Side-chain edits at the interface of an antibody Fv with a DUF3791 protein

The starting design is an antibody Fv that rests against a largely helical surface of a DUF3791 domain-containing protein from Bacillota. All structures and changes in binding described here are computed, and none has been measured at the bench. Residues are numbered sequentially along each chain.

Target: MSQTLQFKVFCIEQYKNKHNMTGAETMKRFKEYGVFNYLGSFFDVLHSTGAKYIVEDIDMFIAARQ

Starting design: VH: QVQLQESGPGLVKPSETLSLTCTVSGGSVSIGIYIWGWIRQPPGKGLEWIGSIDHSGSTNYNPSLKSRVTISVDTSKNQFSLKMNSMTAADTAVYYCARLYDLFIGKKGGPPSLTVRYWGQGTLVTVSS VL: QSALTQPPSVSGAPGQRVAISCTGSSALMAGSDGVHWYQQLPRTAPKLLIYGNKHRFSGVPDRFSGSQSGTSASLVITGLQPEDEADYFCQSTDSNTNDLVFGTGTKVTVL

The predicted pose of the binder on its target:
Amino acid sequence: MSQTLQFKVFCIEQYKNKHNMTGAETMKRFKEYGVFNYLGSFFDVLHSTGAKYIVEDIDMFIAARQ
Amino acid sequence: QVQLQESGPGLVKPSETLSLTCTVSGGSVSIGIYIWGWIRQPPGKGLEWIGSIDHSGSTNYNPSLKSRVTISVDTSKNQFSLKMNSMTAADTAVYYCARLYDLFIGKKGGPPSLTVRYWGQGTLVTVSS
Amino acid sequence: QSALTQPPSVSGAPGQRVAISCTGSSALMAGSDGVHWYQQLPRTAPKLLIYGNKHRFSGVPDRFSGSQSGTSASLVITGLQPEDEADYFCQSTDSNTNDLVFGTGTKVTVL
């Protein structure tokens, strides 16, 4: 499993736990708002961010696209 | 976790140059999605954006200050800096360094929507003889 | 050369509702797609409170809410608490210049 894919899985787990969602719901939301492309395109900078801060980044990313 | 700390002189004489440095810890100034900024606040007054710099060294400055402001990044020290020439009493203020985030990061075209997510604690700079 | 205008002060008793307006040019309001709000407690740095008009930043109580319509944005505090006594600033990005512009600031006093 690539580092990028491992990071995307990590972000799904952290996001779903913060928002009390299922993995399937989280994957649907990430696909809807382009989160997977965001995490992939900026992997080098985002994966060094801590667990708390990456979920906050994803929240702000989604909010701006609603 | 990211922390920002201003350092530099608290007292500057009129007509001289202010030089402030912001030391970044818990992250890197080379992170390509963040923008690094300086904001000031005269005592008892509002907030004024001075300028900002991104990871590539591209700058944007407040037009009212642009002629006397320079912002730079030193990646080897993980710092970014402010120089402001020709200081006067009107420049007495608390100076904050900051990390900005563009809510619209990754979108093609269109203006950014910049938020100031992290602030340093601020450093008072007094301009007096 | 853009400005965001706020009332200089608002006040309310504990438990009351206060609202803070933020008005500006179309470049700051309609074109930017986001007004952000900061709380500044006495002798401290400002901190992010509301972003993108209406989204509470992590840890912000739900008694704080934001909205935007036309050339005006609003921050509302319901159930006003003594610890809400602070300065509040709106902020946006000028869509023409990419400059950061802060509002003139509002002091909230809890009576």
């Amino acid at each position: 499993m690539s580092q990028t894919l491992q990071f995307k899985v990590f972000c799904i787990e952290q996001y779903k736990n913060k928002h009390n969602m299922t993995g399937a719901e989280t994957m649907k939301r990430f696909k809807e708002y382009g989160v997977f492309n965001y995490l992939g395109s900026f992997f080098d900078v985002l994966h060094s961010t801590g667990a708390k801060y990456i979920v906050e980044d994803i929240d702000m990313f989604i909010a701006a696209r609603q | 976790q990211v922390q920002l700390q201003e350092s530099g002189p608290g007292l500057v004489k009129p007509s001289e140059t202010l030089s402030l440095t912001c030391t970044v810890s818990g992250g890197s100034v080379s992170i390509g999605i963040y923008i690094w900024g300086w904001i000031r606040q005269p005592p008892g007054k509002g907030l004024e954006w001075i300028g900002s710099i991104d990871h590539s060294g591209s700058t944007n400055y407040n037009p009212s200050l642009k002629s006397r402001v320079t912002i730079s990044v030193d990646t080897s020290k993980n710092q970014f800096s402010l120089k402001m020439n020709s200081m006067t009493a009107a420049d007495t203020a608390v100076y904050y360094c900051a990390r900005l985030y563009d809510l619209f990061i990754g979108k093609k075209g269109g203006p950014p929507s910049l938020t100031v997510r992290y602030w340093g604690q601020g450093t008072l700079v007094t301009v007096s003889s | 050369q853009s400005a965001l205008t706020q009332p200089p002060s608002v006040s309310g008793a504990p438990g009351q509702r206060v609202a803070i307006s933020c008005t500006g040019s179309s470049a700051l309001m309609a074109g930017s797609d986001g007004v952000h709000w900061y709380q500044q407690l006495p002798r401290t740095a400002p901190k992010l409170l509301i972003y993108g008009n209406k989204h509470r930043f992590s840890g912000v109580p739900d008694r704080f809410s934001g909205s935007q319509s036309g050339t005006s944005a609003s921050l509302v505090i319901t159930g006003l608490q003594p610890e809400d006594e602070a300065d509040y600033f709106c902020q946006s990005t000028d869509s023409n210049t990419n400059d950061l512009v802060f509002g003139t600031g509002t002091k909230v006093t809890v009576l």

Heavy-chain CDR-H1 covers a hydrophobic patch formed by target Phe42, Val45 and Leu46. CDR-H3 reaches target Tyr38, Phe42, Met60, Ala64 and Arg65, and its Arg117 pairs with the acidic target residues Glu56 and Asp57. Light-chain CDR-L2 and the adjoining framework lie against target Glu56, Met60 and Ala63. Each round edits the parent sequence, meaning the best design so far, and is judged against it.

Round 1 combines heavy-chain I105V with light-chain Y51W. The isoleucine touches target Tyr38 and Phe42 and hydrogen bonds through its backbone to Arg65, while the tyrosine lies against target Met60 and Ala63. In the model, the pair appears to compromise binding. No reliable pose emerges, so neither edit can be singled out.

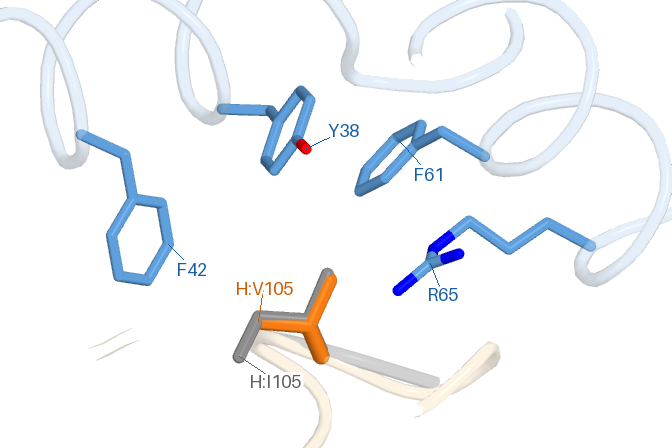
Heavy-chain I105V near target Tyr38, Phe42 and Arg65, with the old side chain gray, the new one orange and target residues blue. The close-ups each come from a single predicted structure, whose polar contacts are dashed; the discussion ignores those that don't recur across predictions.

Round 2 pairs heavy-chain I33Y with light-chain D33V. The isoleucine covers target Phe42, Val45 and Leu46, whereas the aspartate has no lasting contact. Predicted affinity improves, and both edits enter the parent sequence. The tyrosine rests on target Val45, the valine stays clear of the target, and light-chain His55 gains a hydrogen bond to the target Ala63 backbone as others are lost. These contacts do not readily explain the gain.

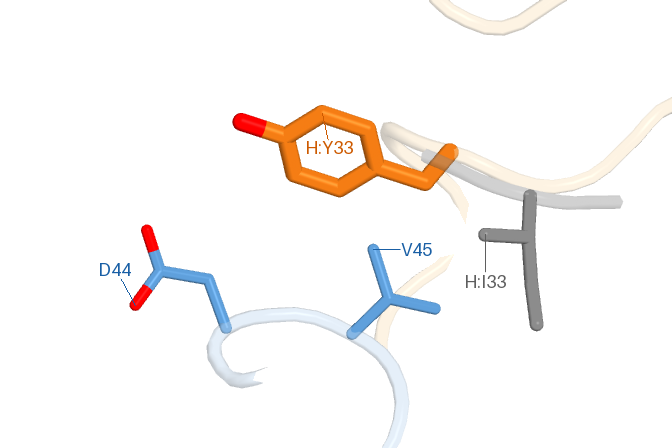
Heavy-chain I33Y beside target Asp44 and Val45, with the old binder laid onto the new pose.

Round 3 makes heavy-chain Y101W/R117D. Both original residues touch target Met60, and the arginine forms salt bridges with target Glu56 and Asp57. The modelled interaction suffers greatly. The variant cannot be placed with confidence. Facing acidic residues with an aspartate probably causes repulsion, although the bulkier tryptophan may contribute.

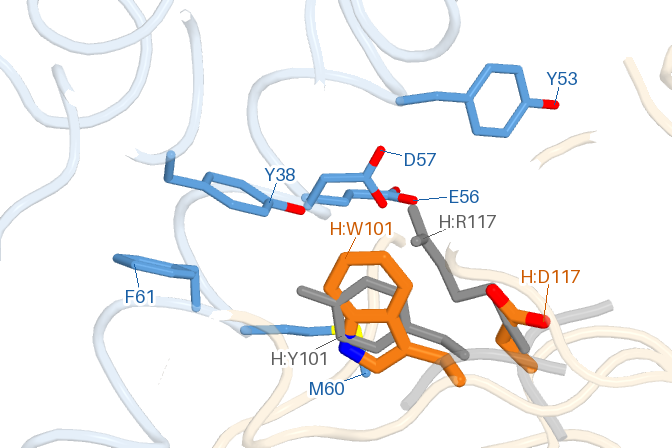
Heavy-chain Y101W/R117D with target Tyr38, Glu56, Asp57 and Met60.

Round 4 introduces heavy-chain L103V, where leucine lies against target Met60 and its backbone hydrogen bonds to Arg65. By the prediction, this edit weakens binding. Valine keeps the backbone bond but touches target Ala64 instead of Met60, and heavy-chain Lys107 leaves target Arg65. The shorter side chain may fill this space less well.

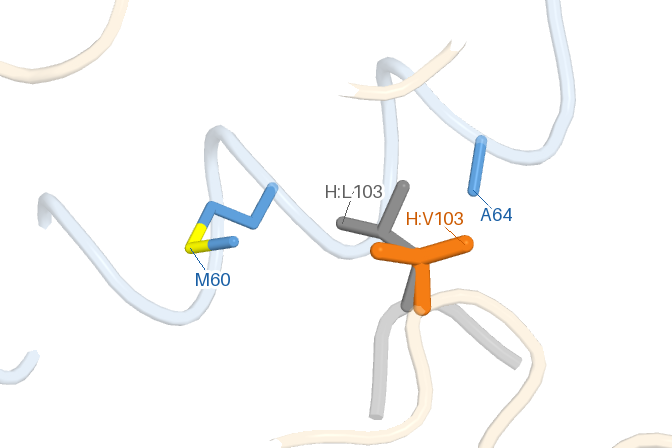
Heavy-chain L103V with target Met60 and Ala64.

Round 5 makes heavy-chain S30T/L103F, replacing a serine without steady contacts and the same leucine on target Met60. Computed affinity is roughly maintained, and the parent sequence stays. Phenylalanine lies on target Ala63 and Ala64 and lacks the backbone bond to Arg65. The light chain loses contacts with target Ala63 but gains some with Glu56, so gains and losses plausibly cancel.

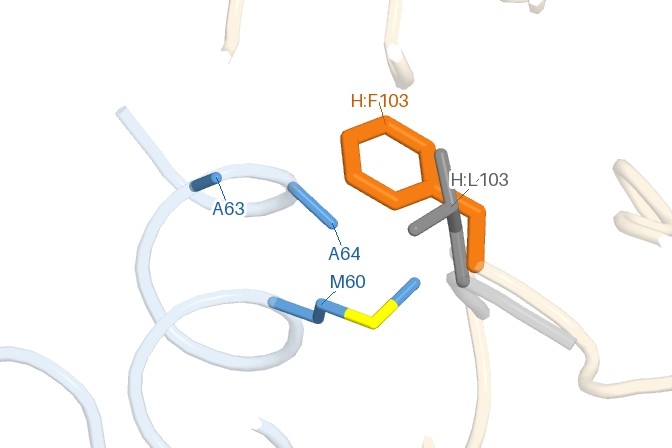
Heavy-chain L103F with target Met60, Ala63 and Ala64.

Round 6 tests heavy-chain Y101H, at a CDR-H3 tyrosine that contacts target Met60. The predicted interaction benefits, and the edit is carried forward. Histidine retains the Met60 contact, heavy-chain Tyr33 gains a hydrogen bond to target Tyr38, and light-chain Phe57 meets target Glu56, though some other contacts lapse. The smaller ring may let neighbouring residues settle more favorably.

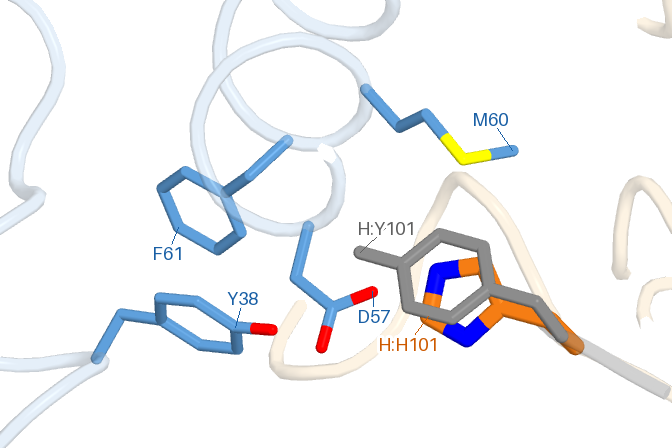
Heavy-chain Y101H with target Tyr38, Asp57, Met60 and Phe61.

Round 7 makes light-chain F57E, replacing the ring that now rests on target Glu56. In the model, the edit appears to impair binding. The new glutamate only grazes target Met60, and heavy-chain Lys107 loses target Arg65. A negative charge is probably unwelcome so near the target's Glu56.

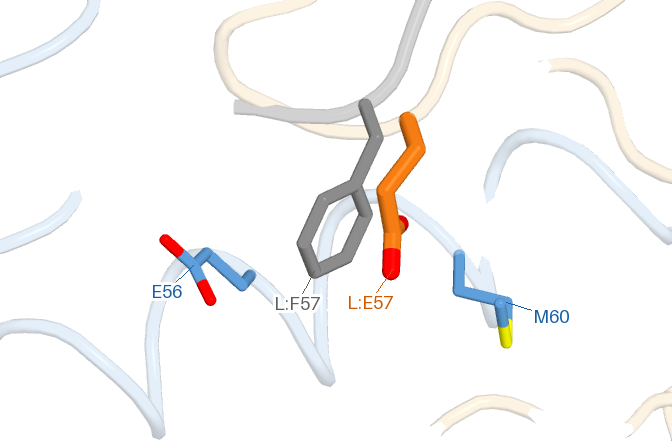
Light-chain F57E with target Glu56 and Met60.

Round 8 joins heavy-chain Y33H to light-chain Y51I. Heavy-chain Tyr33 by now hydrogen bonds to target Tyr38 and spreads over Tyr38, Phe42, Val45 and Leu46, while light-chain Tyr51 covers target Met60 and Ala63. Predicted affinity worsens sharply. Histidine keeps the hydrogen bond but packs against target Val45 alone, and isoleucine retains only target Met60. Reduced hydrophobic coverage at either site could be responsible.

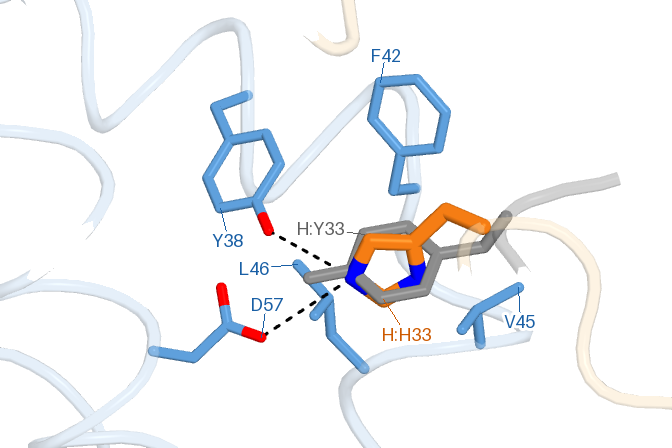
Heavy-chain Y33H with target Tyr38, Phe42, Val45 and Leu46.

Round 9 combines heavy-chain Y33D, at the tyrosine on the hydrophobic patch, with light-chain H55Y, at a histidine touching target Ala63. The computed interaction suffers badly. No dependable pose is found. Burying a carboxylate among nonpolar side chains is costly, which makes the aspartate the likelier cause, but the edits are not separated here.

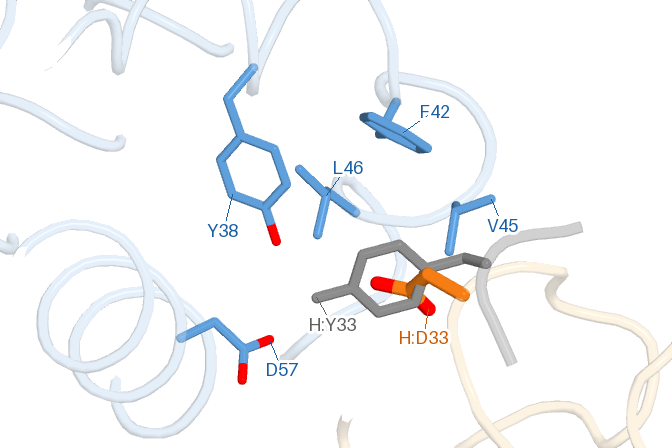
Heavy-chain Y33D with target Tyr38, Phe42, Val45 and Leu46.

Round 10 makes heavy-chain Y34S/F104Y, whose original residues touch target Val45 and Ala64, respectively. As modelled, the pair appears to compromise binding. The new tyrosine still meets Ala64, but serine has no steady contact, and heavy-chain Tyr33 loses target Val45, Leu46 and its hydrogen bond to Tyr38. Heavy-chain Tyr34 may therefore help to brace its neighbour.

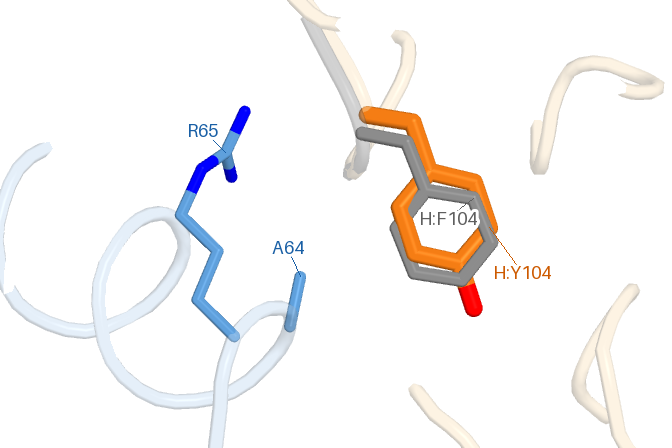
Heavy-chain F104Y with target Ala64 and Arg65.

Round 11 pairs heavy-chain Y33A with light-chain Y51V, replacing the tyrosines on the hydrophobic patch and on target Met60 and Ala63. Expected affinity falls steeply. The model finds no convincing placement, perhaps because such small side chains cannot cover the surfaces that the rings occupy.

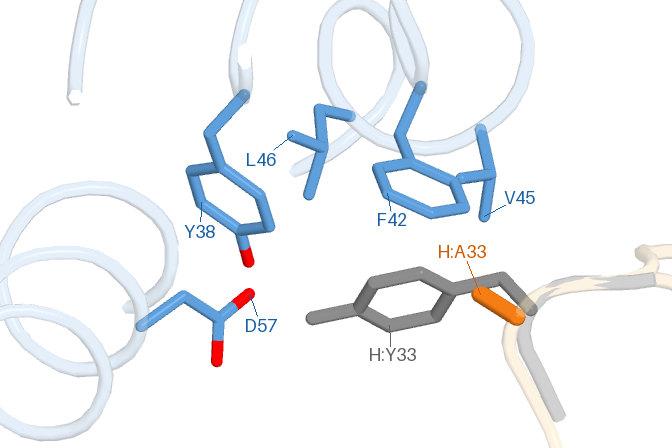
Heavy-chain Y33A with target Tyr38, Phe42, Val45 and Leu46, the variant laid onto the earlier design's pose.

Round 12 tests light-chain Y51W alone, at the framework tyrosine on target Met60 and Ala63. The predicted interaction suffers severely. Tryptophan keeps both contacts and also reaches target Asp59, but heavy-chain His101 and Lys107 lose target Met60 and Arg65, respectively. The larger ring seems to gain its extra contact by disturbing CDR-H3.

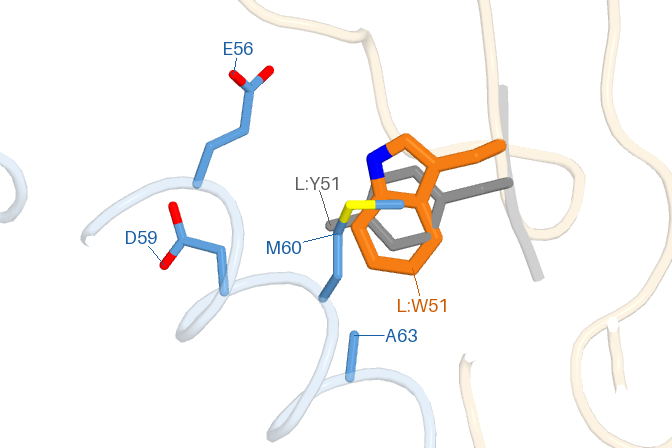
Light-chain Y51W with target Asp59, Met60 and Ala63.

Round 13 makes heavy-chain Y33D/H55D. The tyrosine covers the hydrophobic patch, while this histidine, in CDR-H2, has no persistent target contact. By the prediction, the pair greatly weakens binding. Heavy-chain Asp33 touches only target Phe42, and Asp55 remains out of contact. Losing the ring and its hydrogen bond is the most plausible cause, in keeping with the other replacements of this tyrosine.

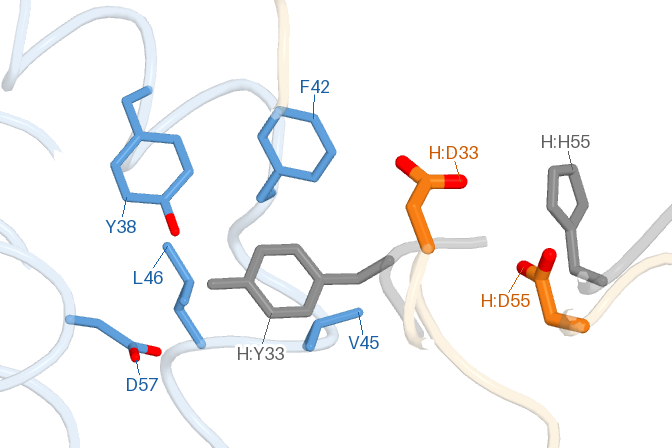
Heavy-chain Y33D/H55D with target Tyr38, Phe42, Val45 and Leu46.

Round 14 combines heavy-chain I105V with light-chain H55L. The isoleucine contacts target Phe42 and, through its backbone, Arg65, and the histidine touches target Ala63. Computed affinity worsens markedly. Without a trustworthy pose, contacts offer no explanation, although the valine edit is shared with round 1.

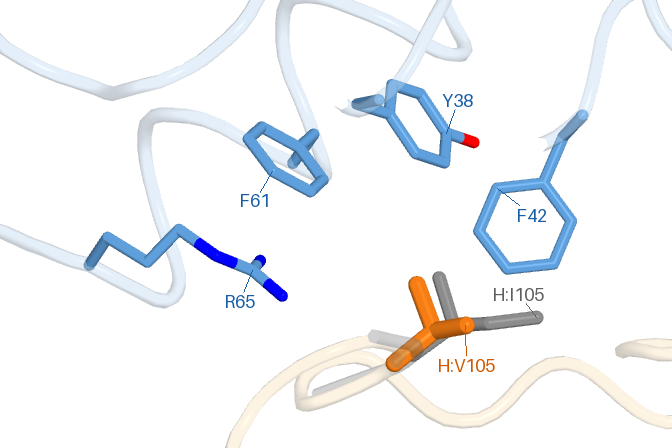
Heavy-chain I105V with target Tyr38, Phe42, Phe61 and Arg65.

Round 15 pairs heavy-chain I31T with light-chain F57K, at residues touching target Val45 and Glu56, respectively. The modelled interaction suffers. Threonine still meets Val45 and lysine forms a salt bridge with Glu56, while light-chain Tyr51 loses target Ala63. The new charge pair may be outweighed by lost nonpolar surface at either position.

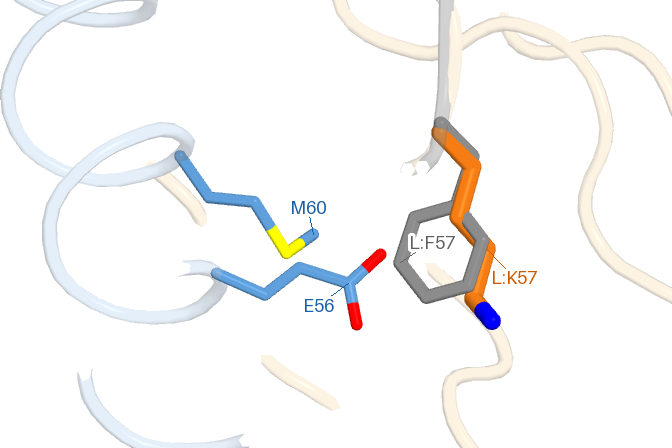
Light-chain F57K with target Glu56 and Met60.

Round 16 makes heavy-chain I105T alone, at the isoleucine that meets target Phe42 and Arg65. In the model, this edit appears to compromise binding severely. Threonine preserves both the packing and the backbone hydrogen bond, and only the contact of heavy-chain Lys107 with target Arg65 disappears. That hardly explains so large a drop, but a smaller, polar side chain probably suits the aromatic surroundings poorly.

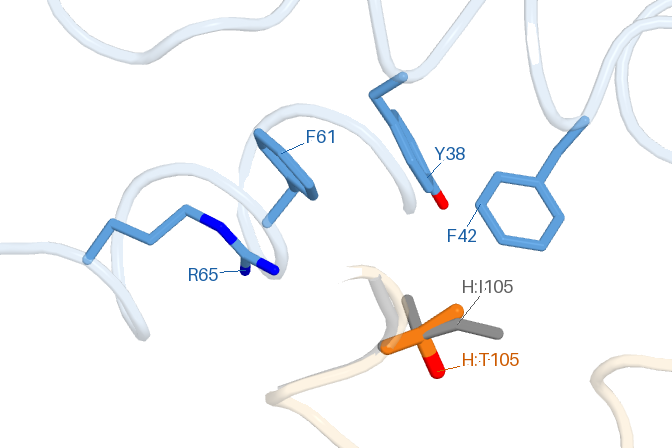
Heavy-chain I105T with target Tyr38, Phe42, Phe61 and Arg65.

Round 17 makes light-chain H55Y/F57R, where histidine touches target Ala63 and phenylalanine touches target Glu56. Predicted affinity improves, and both edits join the parent sequence. Tyrosine keeps Ala63 and extends to target Gln66, with which it hydrogen bonds, while arginine forms a salt bridge with Glu56. These additions seem to outweigh some lost contacts at target Arg65 and Ala63, though neither edit can be credited alone.

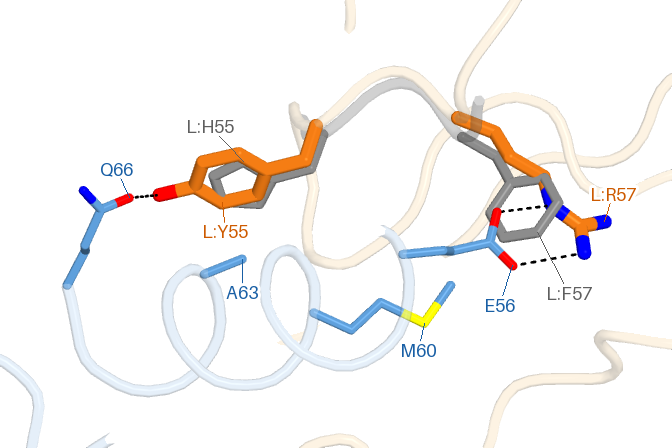
Light-chain H55Y/F57R with target Glu56, Met60, Ala63 and Gln66.

Round 18 makes heavy-chain I31S/T115L. The isoleucine rests on target Val45, and the threonine has no steady contact. The computed interaction is essentially unaffected, and the parent sequence is retained. Serine gives up Val45 and heavy-chain Tyr33 loses some of its hold, but leucine reaches target Met60, which may compensate.

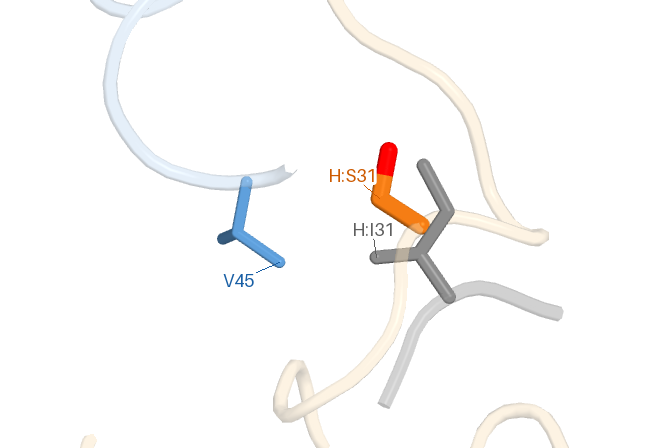
Heavy-chain I31S with target Val45.

The best design overall is that of round 17, carrying heavy-chain I33Y/Y101H and light-chain D33V/H55Y/F57R. It is predicted to bind far better than the starting design, with moderate confidence in the modelled interface.

Final design: VH: QVQLQESGPGLVKPSETLSLTCTVSGGSVSIGYYIWGWIRQPPGKGLEWIGSIDHSGSTNYNPSLKSRVTISVDTSKNQFSLKMNSMTAADTAVYYCARLHDLFIGKKGGPPSLTVRYWGQGTLVTVSS VL: QSALTQPPSVSGAPGQRVAISCTGSSALMAGSVGVHWYQQLPRTAPKLLIYGNKYRRSGVPDRFSGSQSGTSASLVITGLQPEDEADYFCQSTDSNTNDLVFGTGTKVTVL

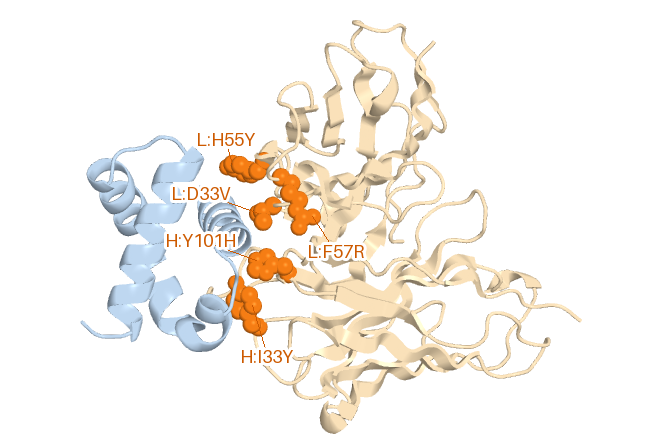
The whole final complex, with the target pale blue, the binder pale orange and side chains that differ from the start as orange spheres.

Against this target, the predictions favor broad coverage of the Phe42, Val45 and Leu46 patch. Heavy-chain Tyr33 supplies it, along with a hydrogen bond to target Tyr38, apparently supported by heavy-chain Tyr34 and a full-sized, nonpolar Ile105. Around target Met60 they favor closely matched sizes: histidine at heavy-chain 101, leucine or possibly phenylalanine at heavy-chain 103, and tyrosine at light-chain 51. They also favor heavy-chain Arg117 opposite target Glu56 and Asp57, and light-chain Tyr55 and Arg57 together, reaching target Gln66 and Glu56.

The predictions disfavor acidic side chains facing the target's acidic pair or hydrophobic patch, smaller replacements for heavy-chain Tyr33, Leu103 or Ile105, and tryptophan at light-chain 51. The preferences at heavy-chain 101, 103 and 105 and light-chain 51, and against glutamate at light-chain 57, have support from single edits, while the rest are inferred from edits made in pairs.